# Designing a Minibinder Against an LPD29 Domain, One Change at a Time

Our target was the LPD29 domain-containing protein from Cellulosimicrobium.

Target sequence: MGAADQIVKVPAVEAARRLRAALRVAFPGQKFSVRTRRSTYGHGLSVRWAGGPTQTAVGAVASAFEGRRSDAMTDCSRPVTVTYAGARVRYLVTDIDVYRVDDEQGE

Starting binder, a minibinder: SEEEEEEENGGGSLSAAEKREGVEMLIEMLPQSENMRVAMEITRRAIERLSKGNPELREELMKKFEEVVAAAQ

Here is the predicted structure of the unmutated complex.
Amino acid sequence: MGAADQIVKVPAVEAARRLRAALRVAFPGQKFSVRTRRSTYGHGLSVRWAGGPTQTAVGAVASAFEGRRSDAMTDCSRPVTVTYAGARVRYLVTDIDVYRVDDEQGE
Amino acid sequence: SEEEEEEENGGGSLSAAEKREGVEMLIEMLPQSENMRVAMEITRRAIERLSKGNPELREELMKKFEEVVAAAQ
Repeated sequence: MGAADQIVKVPAVEAARRLRAALRVAFPGQKFSVRTRRSTYGHGLSVRWAGGPTQTAVGAVASAFEGRRSDAMTDCSRPVTVTYAGARVRYLVTDIDVYRVDDEQGE
Repeated sequence: SEEEEEEENGGGSLSAAEKREGVEMLIEMLPQSENMRVAMEITRRAIERLSKGNPELREELMKKFEEVVAAAQ
């Protein structure tokens, strides 16, 4: 009876796949580069695109896939549990960096 | 450190199932977004695009959208 309280840990590669699926429908026709970064101690995601949606718009989508919440004032972070398909999920993603590449200069 | 690079062609074709999965992910992610108002606008537009010409699908997805929004408040 107690299995409903378990948290499903989702690795960064699968989190990236879910984020790509969300971005494809959120911003149709926009090409995104979603990369994972691996290290000994954690994984992050990086999202890059040229033109089109603003960093605010893309960030509104991407931030939902972060597995940790940080506070720059305290330099602390803590894990975040979210709901997906009726399960409690923790994305194993330390941070997501969103960056719109402007090809106006130096590209 | 090591980087894995994966490139996504956003102009590529998506199956109906893939589009629906993406819209459902947008709905489910709303309470976790740093900017829920912007995320809601994006999600509503995605629902309208996916369900164009299909009022039964639109009603189904909007019901789920409203349920998630209500639960987040």

Every structure and every outcome here was computed, by predicting the complex and judging its interface; nothing was measured.

1. The first design carried Glu7Trp + Ser33Tyr, both in binder loops. Glu7 had only light contact with the target's Lys31 and Phe32, while the side chain of the binder's Ser33 hydrogen-bonded to the backbone of target Ala60. Once Glu7Trp + Ser33Tyr was in the sequence, affinity was predicted to be much lower, so the start remained the running best. Trp7 now lay against target Ser33, Trp49 and Ala50, and Tyr33 against Ala60, Val61 and Ala64. The hydrogen bond to Ala60 was gone, which may be part of the cost, though the pair can't be separated.

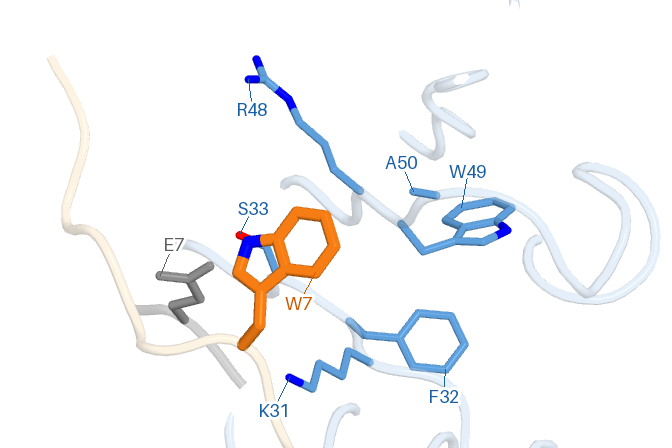
Close-up of Glu7Trp, with the old side chain in gray, the new one in orange and target residues including Lys31, Phe32 and Trp49 in blue. The close-ups each come from a single predicted structure, whose polar contacts are dashed; only those that persist from model to model count as bonds in the text.

2. Next came Met29Trp + Asn35Gln, again on the starting sequence. Met29, in the first helix, sat against the target's Val61 and Ala64; Asn35, in the loop between the helices, lightly touched Thr56 and Ala60. With Met29Trp + Asn35Gln introduced, the predicted affinity of the binder for the target fell sharply, and the start was kept. Trp29 held on to Ala64 but lost Val61, while Gln35 touched what Asn35 had. Tryptophan's bulk may have been too much for this spot, but that is an inference from a double change.

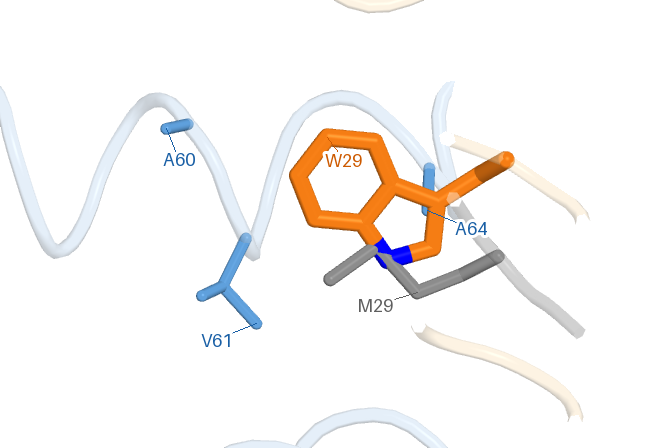
Close-up of Met29Trp beside target residues Ala60, Val61 and Ala64.

3. The third design was Glu2Phe + Arg49Lys. Glu2, near the start of the chain, came loosely near target Arg38. Arg49, in the second helix, used its side chain to hydrogen-bond to the backbone of Val25 and Ala26, and also rested on Pro28. For the Glu2Phe + Arg49Lys variant, the interface with the target was predicted to bind about as well as before, so the running best didn't change. Phe2 found no steady partner, and Lys49 kept Pro28 but not the hydrogen bonds. Lysine did preserve the positive charge, which may have helped; the contacts alone don't explain why the losses cost so little.

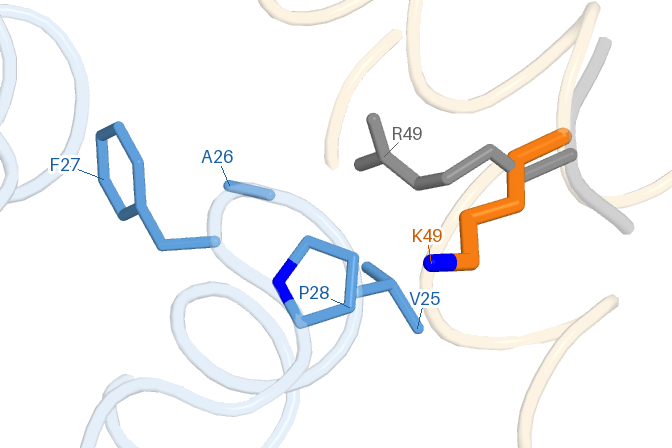
Close-up of Arg49Lys with target residues Val25, Ala26, Phe27 and Pro28.

4. Then a single mutation, Glu2Asp, at that same loop position near Arg38. The Glu2Asp variant, set against the running best, was predicted to be a roughly equivalent binder of the target, and it was not carried forward. Asp2 still made only loose contact with Arg38. That fits the chemistry: the side chain is shorter, but the negative charge facing a positive one is the same.

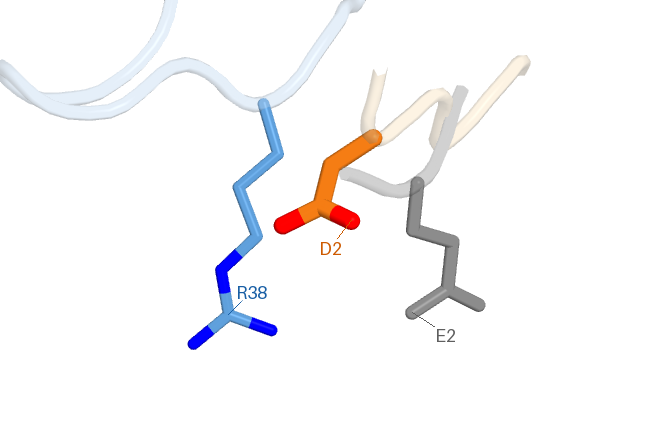
Close-up of Glu2Asp near target Arg38.

5. We returned to the first helix with Met29Gly, replacing the methionine that sat against Val61 and Ala64. The Met29Gly mutation was predicted to boost affinity for the target, and Gly29 was carried into the new running best. Glycine itself left only faint contact with Ala64 and Val82. Around it, binder Lys19 now met Val25, Met25 reached Phe65 while leaving Ala21, and Glu34 touched Gly59. Gly10's backbone hydrogen bond to Gly29 of the target was lost, as was Gln32's contact with Ala64. Removing bulk may have let the neighbors settle better, though the contact list doesn't prove it.

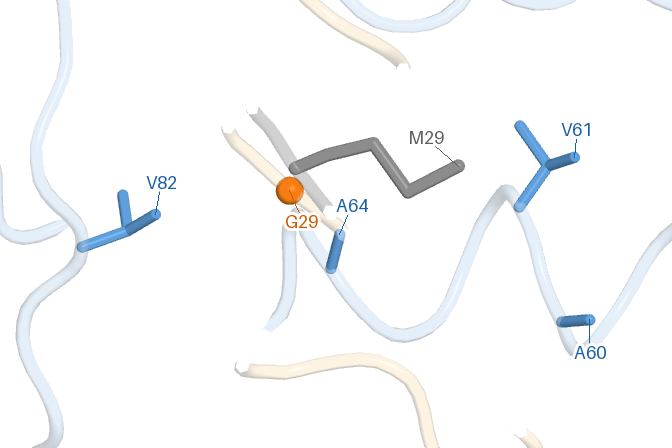
Close-up of Met29Gly with target residues Ala60, Val61, Ala64 and Val82.

6. On that background came Leu26Asp + Glu34Gln. Leu26, in the first helix, nestled among the target's Ala22, Val25, Ala26 and Val61. Glu34, in the loop, touched Gly59 and Ser63, and its backbone hydrogen-bonded to Ser63. The Leu26Asp + Glu34Gln variant, modelled in complex with the target, was seemingly a much weaker binder, and the running best stood. The prediction gave no placement reliable enough to read new contacts from. A charged aspartate among nonpolar side chains is a plausible cause, but two positions had changed.

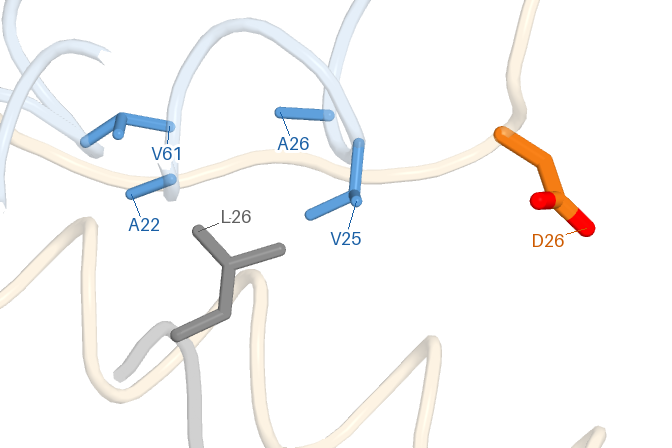
Leu26Asp laid onto the earlier design's pose, near target residues Ala22, Val25, Ala26 and Val61.

7. Val38Glu moved us to the second helix, where Val38 lay against the target's Ala57 and Ala60. Once Val38Glu was in the sequence, affinity was predicted to be essentially unchanged, and valine stayed. Glu38 kept both alanines and added Thr56. The longer side chain probably reached a little further, with polar Thr56 a reasonable neighbor for its charge.

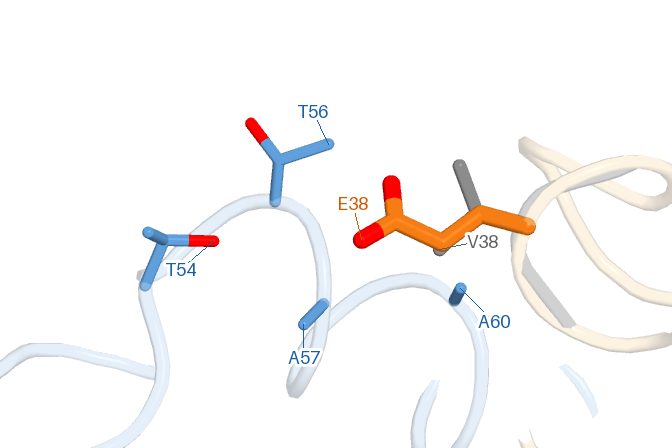
Close-up of Val38Glu with target residues Thr54, Thr56, Ala57 and Ala60.

8. Back at the nonpolar cluster of Ala22, Val25, Ala26 and Val61, Leu26Tyr was tried alone. With Leu26Tyr introduced, the predicted affinity of the binder for the target fell steeply, so Leu26 was retained. Again there was no dependable pose, hence no new contacts to describe. Tyrosine is larger than leucine and carries a polar hydroxyl, and either feature could have disturbed the fit.

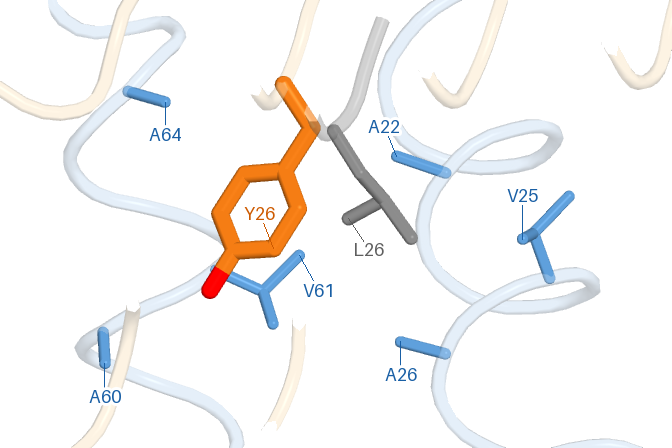
Close-up of Leu26Tyr with target residues including Ala22, Val25, Ala26 and Val61.

9. The next design joined Gln32Asn + Ile42Tyr. Gln32, at the end of the first helix, hydrogen-bonded through its side chain to the backbone of Thr81 and rested on Val82. Ile42, in the second helix, met Ala26, Phe27, Ala57 and Val61. For the Gln32Asn + Ile42Tyr variant, the interface was predicted to bind no differently, to any clear degree, and neither mutation was kept. Asn32 stayed on Val82, and its backbone now hydrogen-bonded to Arg69. Tyr42 kept Phe27 and Ala57 but gave up Ala26 and Val61. Elsewhere, Asn35 met Ala60, Ala46 met Val25, and Glu34 left Gly59. Gains and losses may simply have offset each other.

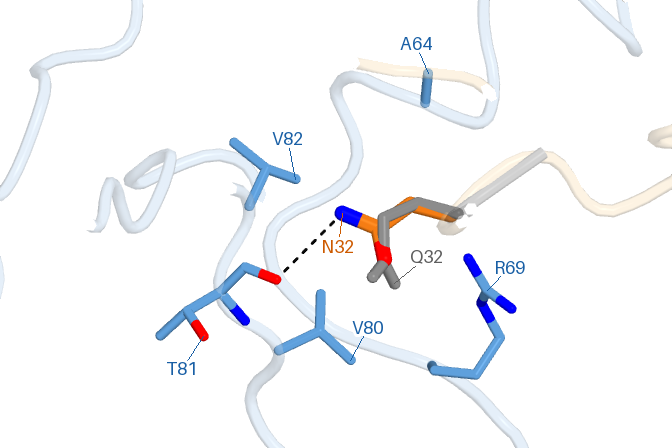
Close-up of Gln32Asn with target residues Ala64, Arg69, Val80, Thr81 and Val82.

10. Glu28Pro changed a first-helix residue that lay against the target's Tyr84. The Glu28Pro variant, set against the running best, was predicted to be a far weaker binder of the target, and Glu28 stayed. No trustworthy arrangement emerged from which to list contacts. Proline lacks the backbone hydrogen that helices use for hydrogen bonding, so a disturbed helix is the likely reason.

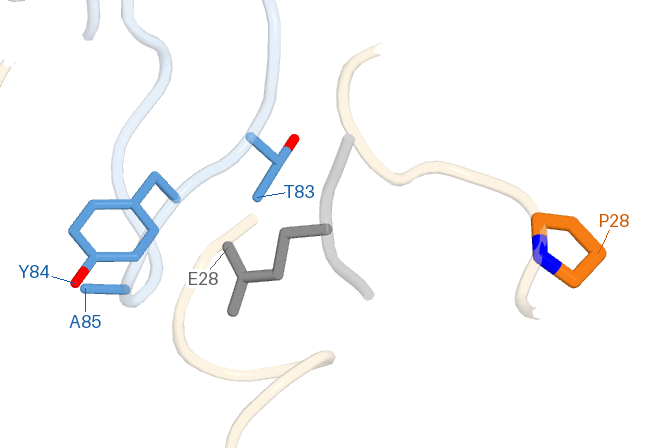
Glu28Pro laid onto the earlier design's pose, near target residues Thr83, Tyr84 and Ala85.

11. Ala39Ser was a small step on the second helix, where Ala39 sat against target Ala60. The Ala39Ser mutation was predicted to spare affinity for the target, leaving it about the same, and the running best kept its alanine. Ser39 held the same contact. Serine is only slightly larger, so it presumably fit the same space.

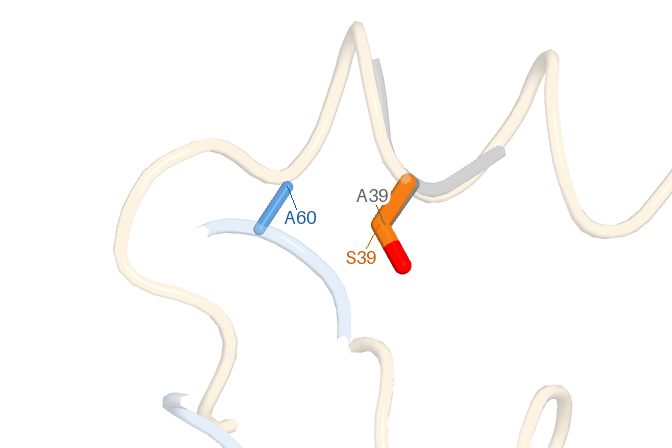
Close-up of Ala39Ser against target Ala60.

12. Here Glu34Gln appeared without a partner. Glu34 touched Gly59 and Ser63, with its backbone hydrogen-bonded to Ser63. The Glu34Gln variant, modelled in complex with the target, was seemingly little different as a binder, so Glu34 stayed. Gln34 kept Ser63 and the backbone hydrogen bond, lost Gly59, and gained a hydrogen bond to Glu66. A bond made by the backbone needn't depend on the side chain's charge, which may explain the tolerance. It also points suspicion for the sixth design toward Leu26Asp.

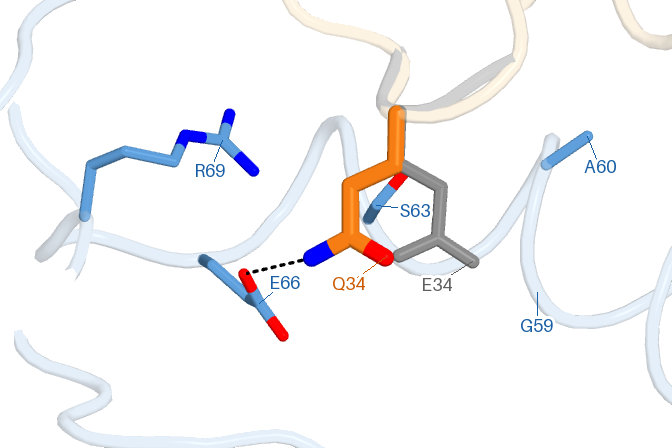
Close-up of Glu34Gln with target residues Gly59, Ala60, Ser63, Glu66 and Arg69.

13. Leu26Tyr returned, this time as Leu26Tyr + Ala46Ile. Leu26 had its usual four nonpolar neighbors, while Ala46, in the second helix, just brushed Val25. Once Leu26Tyr + Ala46Ile was in the sequence, affinity was predicted to be much lower, and both changes were dropped. The whole binder shifted. Tyr26 lay against Val61, Ala64 and Phe65, and Ile46 against Val25 and Ala26. Glu21 traded its salt bridge with Arg17 for one with Arg18, Met25 lost Phe65, and Glu28 lost Tyr84. Ile46's added nonpolar contact evidently didn't make up for the rest.

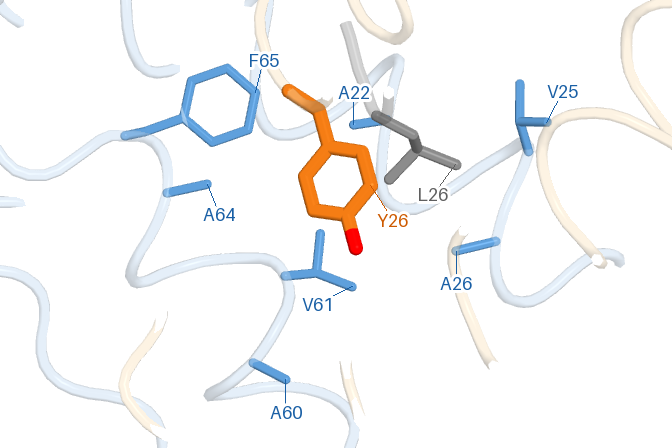
Close-up of Leu26Tyr, from the design with Ala46Ile, with target residues including Ala22, Val61, Ala64 and Phe65.

14. The next pair was Glu6Lys + Ile42Val. Glu6, in the leading loop, was lightly in touch with Arg20 and Phe32; Ile42 had its contacts with Ala26, Phe27, Ala57 and Val61. With Glu6Lys + Ile42Val introduced, the predicted affinity of the binder for the target held roughly steady, and the running best was left alone. Lys6 had no lasting contact, and Val42 lost only Ala57. Valine is a little smaller but just as nonpolar, which probably kept position 42 comfortable.

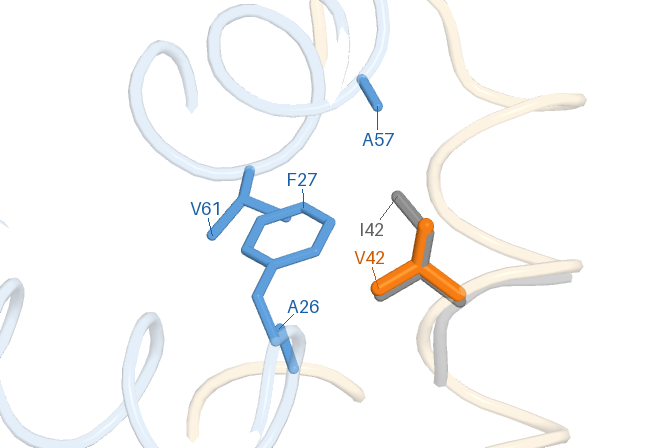
Close-up of Ile42Val with target residues Ala26, Phe27, Ala57 and Val61.

15. Glu21Arg + Leu26Glu altered two first-helix residues: Glu21, in a salt bridge with the target's Arg17, and Leu26, in its nonpolar cluster. For the Glu21Arg + Leu26Glu variant, the interface was predicted to bind far worse, and neither was carried forward. The model offered no reliable contacts. Arg21 would put like charges together and Glu26 would put charge among nonpolar groups; either could be to blame.

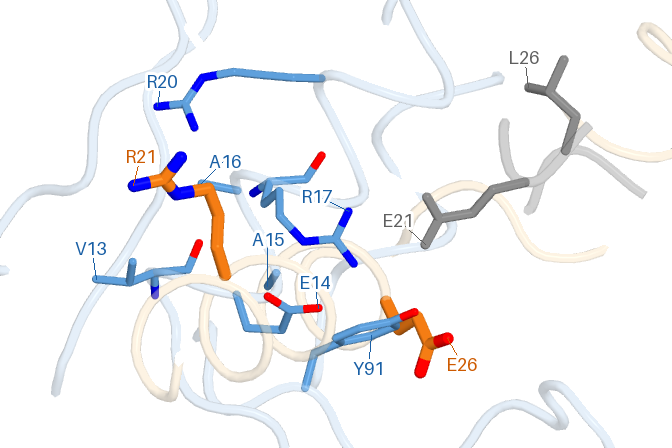
Leu26Glu and Glu21Arg laid onto the earlier design's pose, near target residues including Val13, Arg17, Arg20 and Tyr91.

16. Gly22Met + Ile42Met added a long side chain on each helix. Gly22 had slight contact with Ala21, Ala22 and Val25, and Ile42 met its familiar four. The Gly22Met + Ile42Met variant, set against the running best, was predicted to be a weaker binder of the target, and it was set aside. Met22 did settle on its three neighbors, and Met42 lost only Ala26. But Glu21 lost its salt bridge with Arg17, Val23 lost Val25, and Leu26 lost Ala22. Met22's bulk may have crowded that helix, though the pair leaves this open.

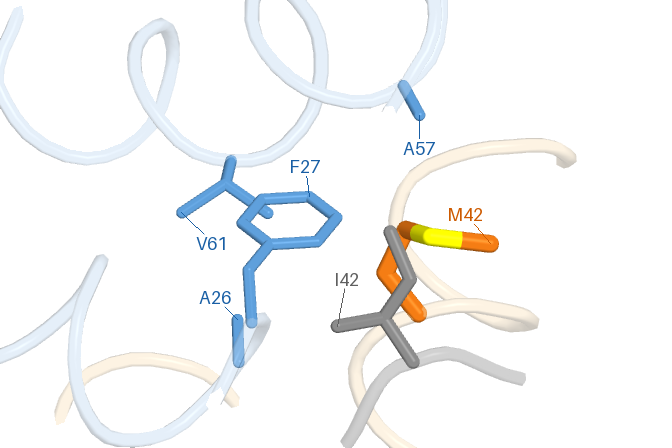
Close-up of Ile42Met with target residues Ala26, Phe27, Ala57 and Val61.

17. Val38Leu revisited the second-helix position facing Ala57 and Ala60. The Val38Leu mutation was predicted to spare affinity for the target, with no clear change, so Val38 remained. Leu38 kept both alanines and also reached Thr56. One nonpolar side chain had replaced another, and the extra reach apparently added little.

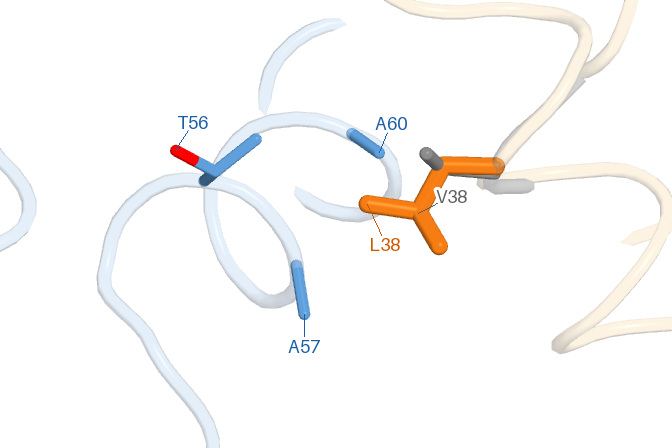
Close-up of Val38Leu with target residues Thr56, Ala57 and Ala60.

18. Leu26Tyr + Gly29Phe put two aromatic rings on the first helix, replacing Leu26 in its cluster and Gly29 with its faint contacts to Ala64 and Val82. The Leu26Tyr + Gly29Phe variant, modelled in complex with the target, was seemingly a much weaker binder, and the running best held. No pose was firm enough to interpret. Excess bulk is a fair guess, and Leu26Tyr had already failed in the predictions by itself, so Phe29's share is unknown.

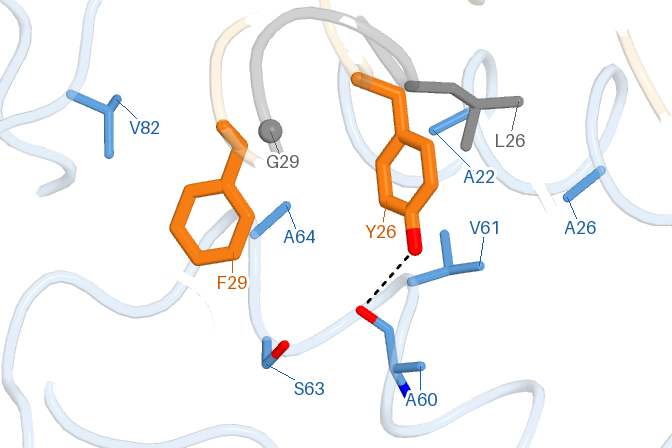
Close-up of Leu26Tyr and Gly29Phe with target residues including Ala22, Val61, Ala64 and Val82.

19. Glu28Tyr + Gln32Ala worked further along the same helix. Glu28 lay against Tyr84; Gln32 rested on Val82 and hydrogen-bonded to the backbone of Thr81. Once Glu28Tyr + Gln32Ala was in the sequence, affinity was predicted to be higher, and both mutations joined the running best. Tyr28 covered Tyr84 and Ala85. Ala32 moved onto Ala64, with its backbone hydrogen-bonded to Arg69. Glu4 gained Arg35, and Glu7 a backbone hydrogen bond with Phe32. An aromatic ring beside Tyr84 is a sensible match, but the two mutations were never separated.

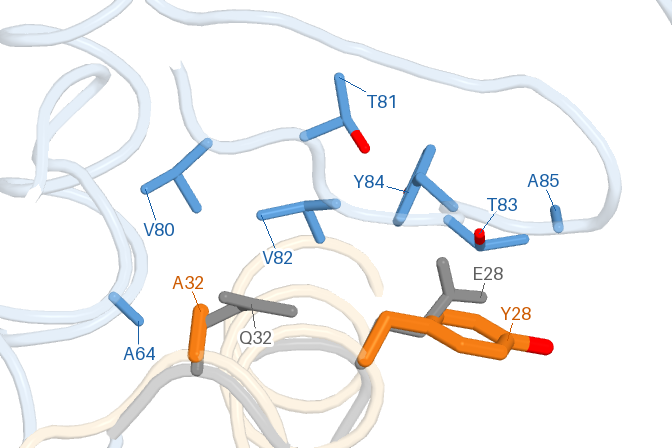
Close-up of Gln32Ala and Glu28Tyr with target residues including Ala64, Val82, Tyr84 and Ala85.

That design was the overall best, carrying Met29Gly, Glu28Tyr and Gln32Ala, and it was predicted to bind far better than the start.

Final sequence: SEEEEEEENGGGSLSAAEKREGVEMLIYGLPASENMRVAMEITRRAIERLSKGNPELREELMKKFEEVVAAAQ

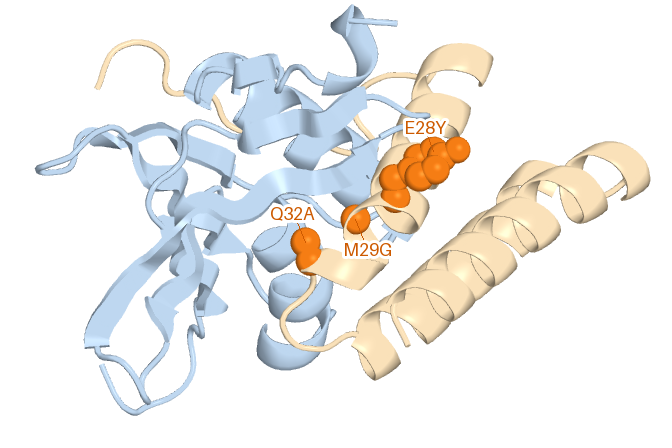
The whole final complex, with the target in pale blue, the binder in pale orange and the side chains that differ from the start as orange spheres.

So what does this target want from a binder? The predictions favor a nonpolar center, above all leucine at binder position 26, among Ala22, Val25, Ala26 and Val61. Tyrosine failed there alone, and aspartate and glutamate failed in pairs. Ile42 shares this surface but looked more forgiving: valine and tyrosine were tolerated within pairs, while methionine appeared only in a weaker one.

Farther along the first helix, they favor glycine at 29, where methionine was worse and the designs with tryptophan or phenylalanine fared badly. Tyrosine at 28 with alanine at 32 looked good as a pair, facing Tyr84 and Ala64. Proline at 28 is best avoided.

Around that center the target is rich in positive charge, and acidic side chains suit it. In the final model, Glu21 pairs with Arg17, Glu7 with Arg24, Glu8 with Lys31, Glu4 with Arg35 and Glu2 with Arg38. Not every acid looked essential, since changes at 2 and 6 cost little. Ser33, hydrogen-bonded to the backbone of Ala60, seems worth keeping, although its replacement was tested only alongside Glu7Trp. Positions 34, 38 and 39 tolerated single changes, so they offer room to adjust other properties. Be wary, finally, of adding bulk at Gly22: its one trial, paired with Ile42Met, was predicted to weaken binding.